Interviewer: The target is a MOSC domain-containing protein from an Acidobacteriota bacterium: MLIEVGHVEAIFRYPVKSMSGERLEAANLGWYGLEGDRRLAFRRLDNRSGMPWLTASKLPDLLLFAPQDGAPGEVPSQIRTPDGEDMPVFGEDLAAEIGRRYGAPVQMMQLNHGIFDEASISVIASDTVREIGRLAGLSLDVRRFRPNILVRLQRPVPFHEDEWVVGVLSFGEGDDAPLLPSLCATSAARW

The starting minibinder is: MREYRLKGYTVEVDDRFRVRDVRADDDGDDLDFNPRRRPDGRTLVVKVPDPRRGRDVELEVRDD

Here is the predicted structure of the unmutated complex.
Amino acid sequence: MLIEVGHVEAIFRYPVKSMSGERLEAANLGWYGLEGDRRLAFRRLDNRSGMPWLTASKLPDLLLFAPQDGAPGEVPSQIRTPDGEDMPVFGEDLAAEIGRRYGAPVQMMQLNHGIFDEASISVIASDTVREIGRLAGLSLDVRRFRPNILVRLQRPVPFHEDEWVVGVLSFGEGDDAPLLPSLCATSAARW
Amino acid sequence: MREYRLKGYTVEVDDRFRVRDVRADDDGDDLDFNPRRRPDGRTLVVKVPDPRRGRDVELEVRDD
Repeated sequence: MLIEVGHVEAIFRYPVKSMSGERLEAANLGWYGLEGDRRLAFRRLDNRSGMPWLTASKLPDLLLFAPQDGAPGEVPSQIRTPDGEDMPVFGEDLAAEIGRRYGAPVQMMQLNHGIFDEASISVIASDTVREIGRLAGLSLDVRRFRPNILVRLQRPVPFHEDEWVVGVLSFGEGDDAPLLPSLCATSAARW
Repeated sequence: MREYRLKGYTVEVDDRFRVRDVRADDDGDDLDFNPRRRPDGRTLVVKVPDPRRGRDVELEVRDD
């Protein structure tokens, strides 16, 4: 038996490793998490070891690049640079721009996720974000936490989602067929 | 979904002519890839780094 705890307030997807996220009105859930989430990364071509991913720790400017408009379930076709220029996601121009900033050549890769992986879906409550900001004396953008789902709780108790660790959290219709589950911004959250 | 066998790899392409998966034929491993469409709109060039086999390959898929 599931109990309604709140509603989905926002849905975020982070298509490219270390780049900024995008807000969605709806998203499909699958075995890999949100469709299109974390499916792309730059590999560093100067690294031959097989551990090659470019991250914000190596190039903090990645956080300023913004994937643009993907249809639900699709990877984005364009990335907006910090200078406001849109570049094709798999194109040589974007790879050259990132490579220039990093100092070595890079290549955008579409990552394949095994069908056995249970995808991570990160969930945070809006009250938790506000409480962390209050304790830190800052107004925090929720995307700093890189959540996939922001939930507004019926009972606004900060950190309430910590109590969900041992249970099942479902959204919308809950037990819809796994092939076509969808999630929208007003979907009910039930535990 | 259509499959193309090229150079010991299988490339899966969806109805919109986009690469969805690349697998090595010998062990079934799914591989990461960089897909690009040539200007003719009918050819995909798929670069596939394959460190387990010590090679990088380039696969060409034509929409016939």

Designer: However plausible they seem, all the structures and binding effects here are computed, not measured.

Interviewer: The first candidate is Asp21Ser/Lys47Thr. The binder's Asp21 has no steady target contact, and its Lys47 grazes the target's Gln107 and Met109. Which way does predicted affinity move?

Designer: Upward, so this becomes the working design. Ser21 has no steady contact either, Thr47 brushes the same residues plus the target's Arg43, and the binder's Arg36 loses its salt bridge to Glu92. These contacts don't explain the gain.

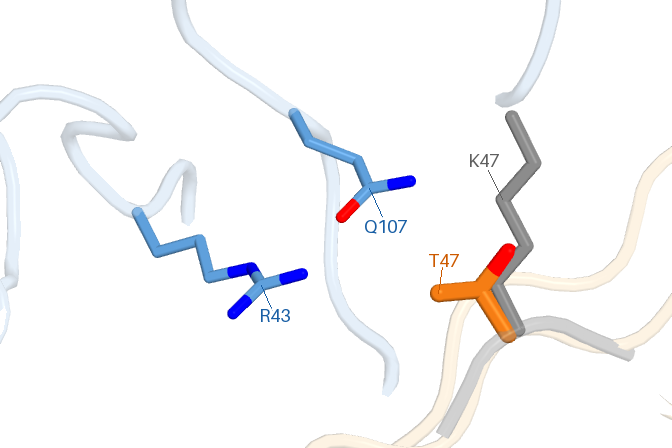
Lys47Thr near the target's Arg43 and Gln107, with the old side chain gray, the new one orange and target residues blue. The close-ups each come from a single predicted structure, whose polar contacts are dashed; only those that persist from model to model count as bonds in the text.

Interviewer: Next is Asp32Ala, on the binder's fourth strand. Asp32 packs against the target's Leu111 and hydrogen-bonds to Asn112. Is the variant predicted to bind worse?

Designer: No, better, and it carries forward. Ala32 rests against both Met109 and Leu111, while the binder's Arg20 gains a backbone hydrogen bond to Asn112. A methyl group probably suits that hydrophobic patch better than a carboxylate, which is costly to strip of water.

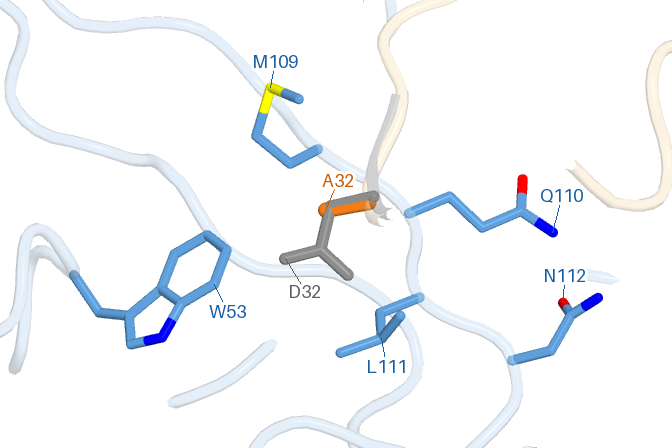
Asp32Ala beside the target's Met109, Leu111 and Asn112.

Interviewer: Take Arg18Lys/Asp30Asn/Ala32Leu/Asp56Glu. Arg18 and Asp56 form salt bridges with the target's Glu74 and Arg43, Asp30 skims the Leu111–His113 loop, and Ala32 sits on Met109 and Leu111. With only these differences, would predicted binding stay the same?

Designer: No, it would fall sharply. Both salt bridges survive, Asn30 packs against His113, and Leu32 additionally reaches the target's Trp53. Leucine may crowd the patch, but four simultaneous mutations leave the cause open.

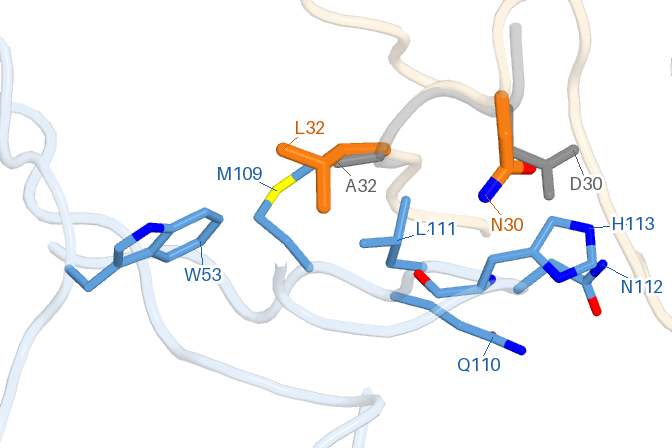
Ala32Leu and Asp30Asn near the target's Trp53, Met109, Leu111 and His113.

Interviewer: In Leu31Phe/Asp56Phe, one loop residue starts out grazing the target's Gln110 and Leu111, the other pairing with Arg43. Is this a tighter or looser binder in the model?

Designer: Much looser. Phe31 only brushes Gln110, Phe56 finds no steady partner, and the binder shifts, losing Arg20's bond to Asn112. Giving up a charge pair for rings that find little to pack against is a likely cause.

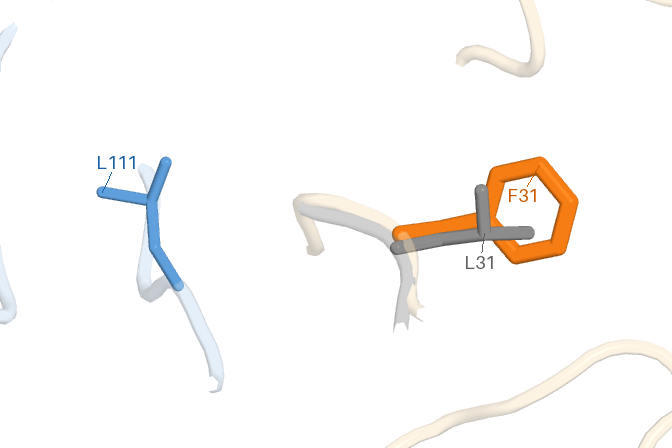
Leu31Phe beside the target's Leu111.

Interviewer: Now Val19Thr/Phe33Met/Asn34Phe/Pro35Trp. Val19 grazes the target's Gln110, while Phe33 packs against it and bonds to it backbone to backbone. Asn34 lies against Gln107 and Met109 and hydrogen-bonds to Met108's backbone; Pro35 rests on Phe90. Do these mutations compromise predicted binding?

Designer: Yes. Met33 keeps the old contacts, Thr19 and Trp35 bond to Gln110, and Phe34 reaches Phe90. But phenylalanine's side chain cannot make the Met108 bond, and the binder's links from Asp56 to Arg43 and Arg20 to Asn112 disappear. Those losses may outweigh the additions.

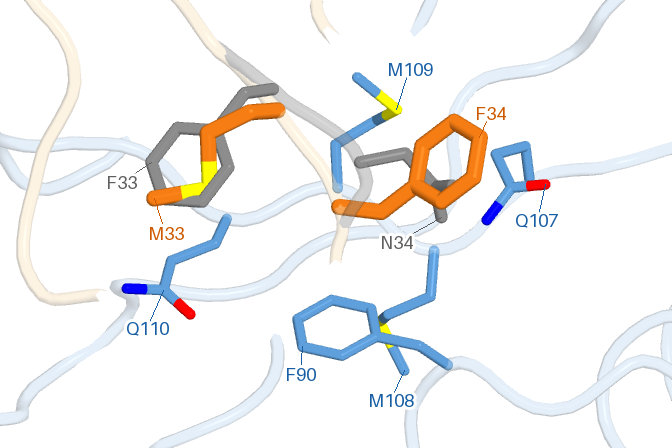
Asn34Phe and Phe33Met by the target's Phe90 and Gln107–Gln110 strand.

Interviewer: Arg18Ala replaces a loop residue that forms a salt bridge with the target's Glu74. Where does computed affinity go?

Designer: It stays about level, and the working design keeps Arg18. Ala18 has no steady contact, but the binder's Arg16 picks up a bridge to Glu74, which may compensate.

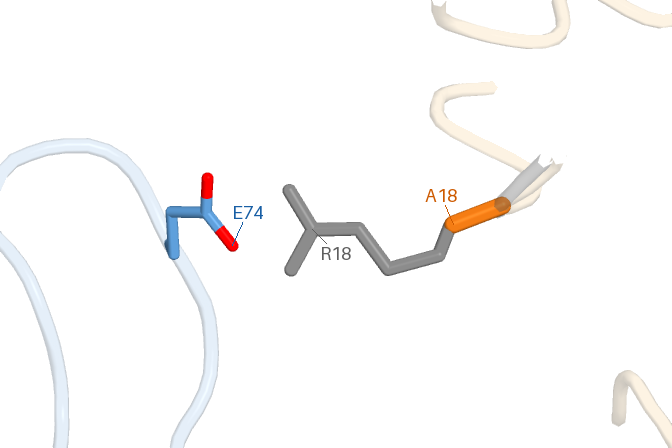
Arg18Ala near the target's Glu74.

Interviewer: Consider Ala32Val/Pro35Arg/Asp56Ala/Glu58Leu. The first three positions contact the target's Met109–Leu111 patch, Phe90 and Arg43, respectively; Glu58 has no steady partner. Is this one expected to bind worse?

Designer: Yes, far worse. No reliable bound arrangement emerges, so there are no new contacts to read. Disturbing three contact points together may be too much.

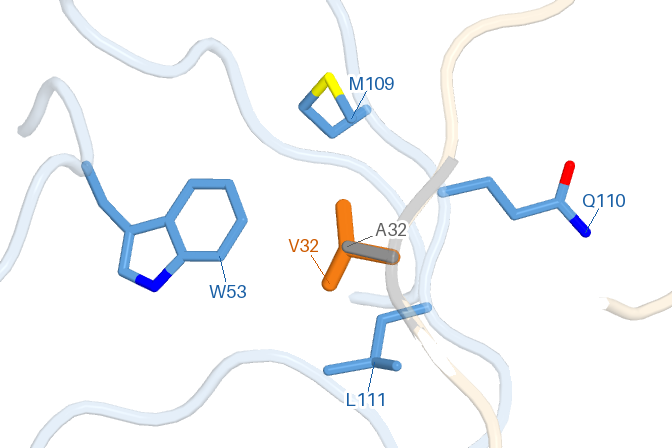
Ala32Val, laid onto the earlier design's pose, near the target's Trp53, Met109 and Leu111.

Interviewer: Suppose Phe33Ile/Asp56Tyr is the only difference, replacing the partners of the target's Gln110 and Arg43. Would modelled binding hold steady?

Designer: No, it would decrease. Ile33 preserves the backbone bond and packing with Gln110, but Tyr56 merely brushes Gln107, and the binder's Asn34 loses touch with Met109. The missing salt bridge is a plausible cause, though it isn't isolated.

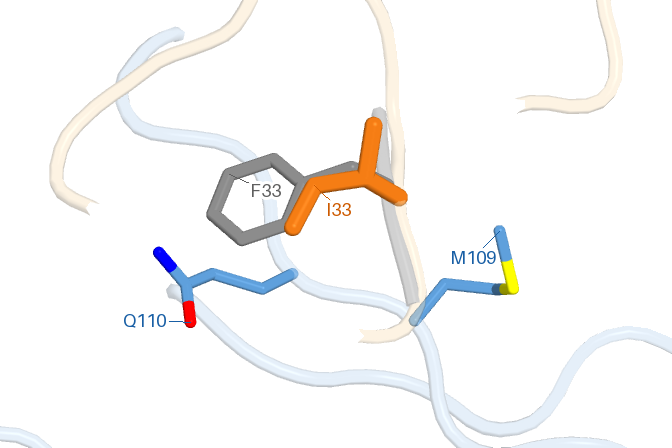
Phe33Ile beside the target's Met109 and Gln110.

Interviewer: Then comes Asp30Val/Leu31Gly/Phe33Ala/Asn34Val. Asp30 and Leu31 lightly touch the target's Gln110–His113 stretch, while Phe33 and Asn34 bond to the backbones of Gln110 and Met108. Is the prediction tighter or looser?

Designer: Far looser, with no trustworthy placement on the target. Alanine offers less packing surface, valine lacks asparagine's amide, and glycine may loosen the loop; any of these could contribute.

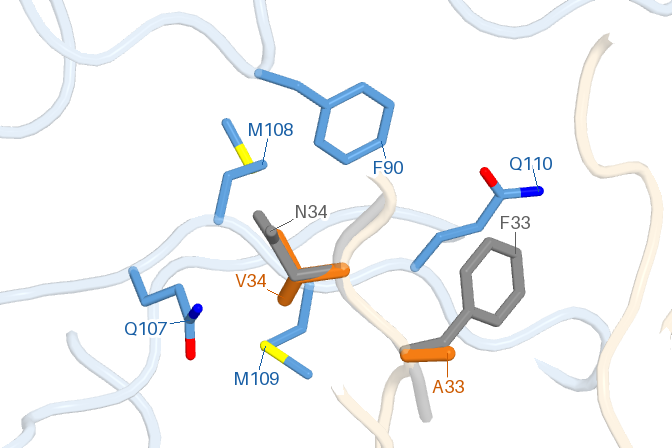
Asn34Val and Phe33Ala, laid onto the earlier design's pose, by the target's Phe90 and Gln107–Gln110 strand.

Interviewer: What about Arg20Glu/Leu31Val? Arg20, on the third strand, has a salt bridge to the target's Glu74 and a backbone bond to Asn112. Leu31 grazes Gln110 and Leu111. Does predicted binding suffer?

Designer: No, it roughly matches the working design, which stays unchanged. Glu20 keeps the Asn112 bond and adds one to His113, and Val31 remains peripheral. The binder's Arg16 again pairs with Glu74, perhaps covering for the reversed charge.

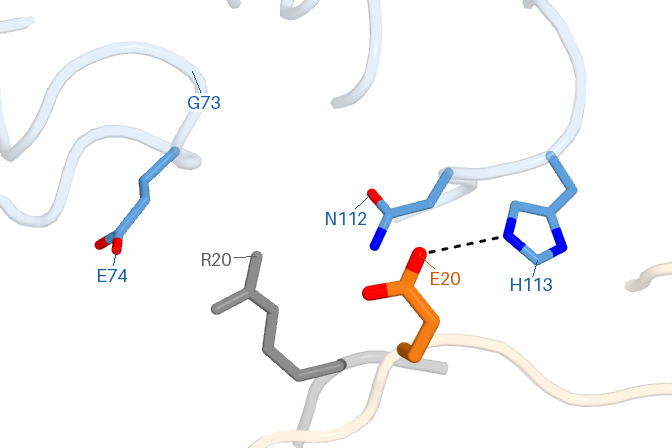
Arg20Glu near the target's Glu74, Asn112 and His113.

Interviewer: Asn34Gln lengthens the side chain that packs against the target's Gln107 and Met109 and bonds to Met108's backbone. In which direction does expected affinity move?

Designer: Downward. Gln34 keeps those contacts, reaches Phe90 and adds a hydrogen bond to Gln107, but the binder's Ala32 no longer packs against Leu111. The extra methylene may disturb how the strand sits, suggesting that fit matters more than added contacts.

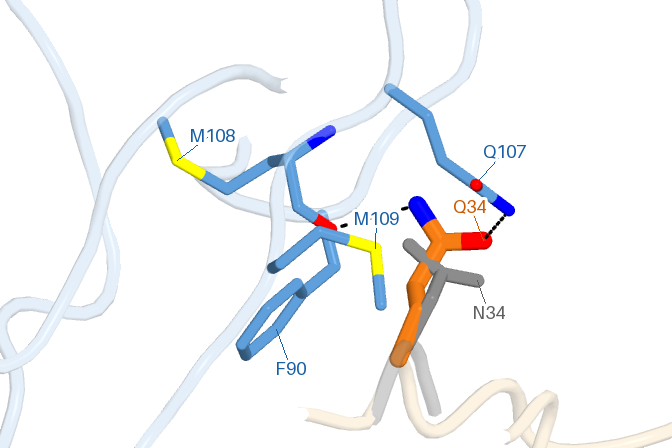
Asn34Gln among the target's Phe90, Gln107, Met108 and Met109.

Interviewer: Next, Ser21Thr/Asp30Glu/Leu31Ile/Pro35Ser. The first three residues only skim the target's Gln110–His113 stretch, and Pro35 packs against Phe90. Is the variant a worse binder by prediction?

Designer: Yes. Thr21 packs against Asn112, Glu30 bonds to His113, and Ile31 still only grazes the target. However, Ser35 leaves Phe90, and the binder's Ala32, Asn34 and Pro49 each lose some packing. Polar contacts on the loop may be a poor trade for that.

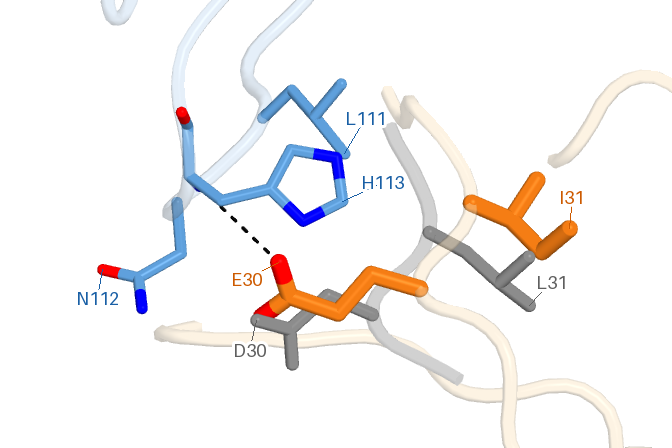
Asp30Glu and Leu31Ile near the target's Leu111, Asn112 and His113.

Interviewer: Take Arg20Val/Ser21Asp/Pro49Ala/Arg62Glu. Arg20 engages the target's Glu74 and Asn112, Ser21 brushes Asn112, Pro49 packs against Arg43 and Met109, and Arg62 has no steady contact. With nothing else altered, would computed binding be the same?

Designer: No, it would increase, making this the working design. Val20 gives up the salt bridge but keeps the backbone bond to Asn112, and the restored Asp21 now hydrogen-bonds to Asn112 too. Ala49 only grazes proline's former partners, and Glu62 has none. The added bond may help, as may valine's preference for strands, but no single mutation can take the credit.

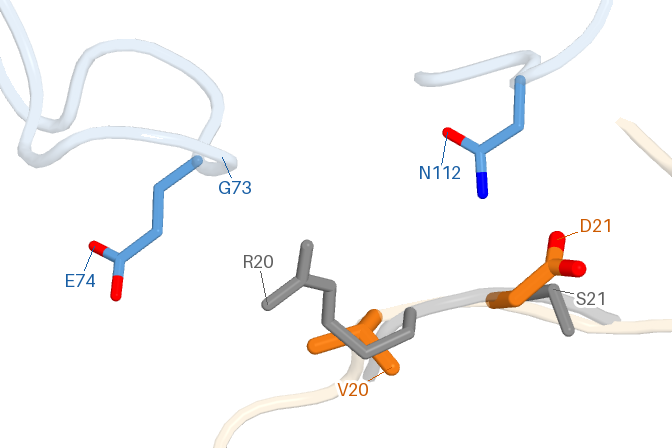
Arg20Val and Ser21Asp near the target's Glu74 and Asn112.

Interviewer: Phe33Arg/Asn34Leu changes the residues lying against the target's Gln110 and Gln107 and bonding to that strand's backbone. Tighter or looser, as modelled?

Designer: Much looser; the binder has no dependable position on the target. Leucine's side chain cannot hydrogen-bond to Met108, and arginine brings charge where a ring packed, so either could be responsible.

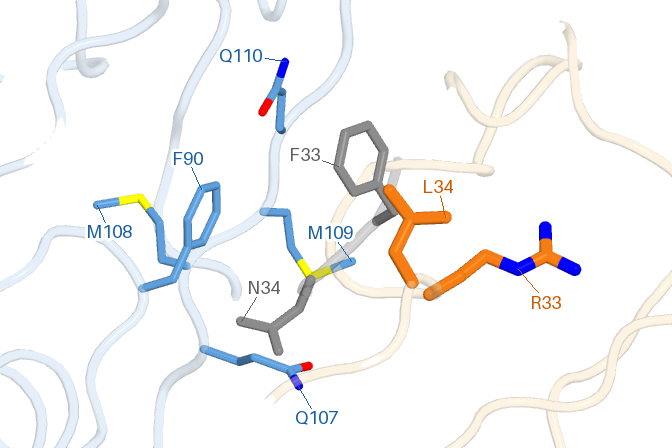
Phe33Arg and Asn34Leu, laid onto the earlier design's pose, by the target's Phe90 and Gln107–Gln110 strand.

Interviewer: Consider Phe33Tyr/Asn34Ser/Pro35Ile/Thr47Asp. Phe33 pairs with the target's Gln110, Asn34 with Gln107 and Met108, and Pro35 with Phe90, while Thr47 skims Arg43, Gln107 and Met109. Is predicted binding compromised?

Designer: Yes, severely. Tyr33 adds bonds to Gln110 and Asn112, Ser34 retains the Met108 bond, Ile35 still meets Phe90, and Asp47 brushes Gln107 and Met109. The backbone bond to Asn112 moves from the binder's Val20 to Val22, hinting at altered seating, but the contacts don't explain so large a drop.

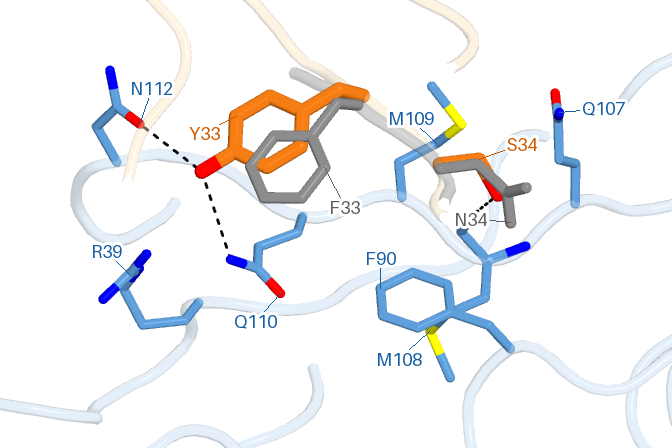
Phe33Tyr and Asn34Ser near the target's Phe90, Gln107–Gln110 strand and Asn112.

Interviewer: Which design comes out best overall?

Designer: The thirteenth candidate, predicted to bind far better than the start, with a confidently modelled interface. Its net mutations are Arg20Val/Asp32Ala/Lys47Thr/Pro49Ala/Arg62Glu, since position 21 returns to aspartate.

Its sequence is: MREYRLKGYTVEVDDRFRVVDVRADDDGDDLAFNPRRRPDGRTLVVTVADPRRGRDVELEVEDD

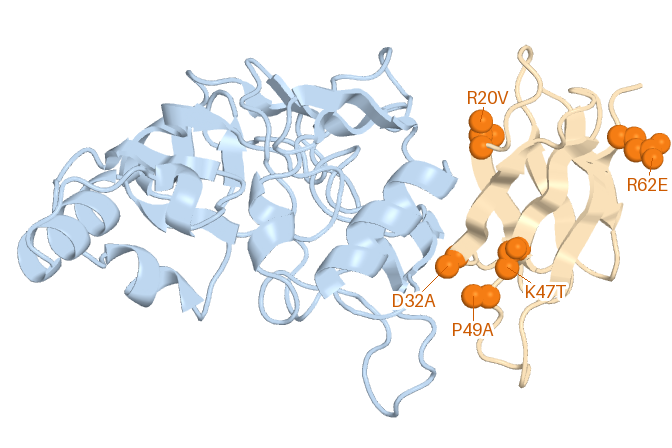
The final complex, with the target pale blue, the binder pale orange and side chains that differ from the start as orange spheres.

Interviewer: So what does this target want from a binder?

Designer: The predictions favor a binder strand fitted closely along the target's Gln107–Leu111 stretch. That means small, nonpolar Ala32 against Met109 and Leu111, Phe33 packing and backbone-bonding with Gln110, Asn34's short amide reaching Met108's backbone, and Pro35 against Phe90. The evidence is clearest at 32 and 34, where single mutations isolate the effect.

Around that strand, they favor the binder's Asp56 opposite the target's Arg43, a backbone bond from position 20 and an aspartate at 21 for Asn112, and an arginine near Glu74, for which either 16 or 18 seems to serve.

They argue against restoring aspartate at 32 or lengthening Asn34. Candidates that enlarge Ala32 or replace Phe33, Pro35 or Asp56 also fare worse, though always alongside other mutations. Above all, they discourage adding contacts at the expense of the strand's existing fit.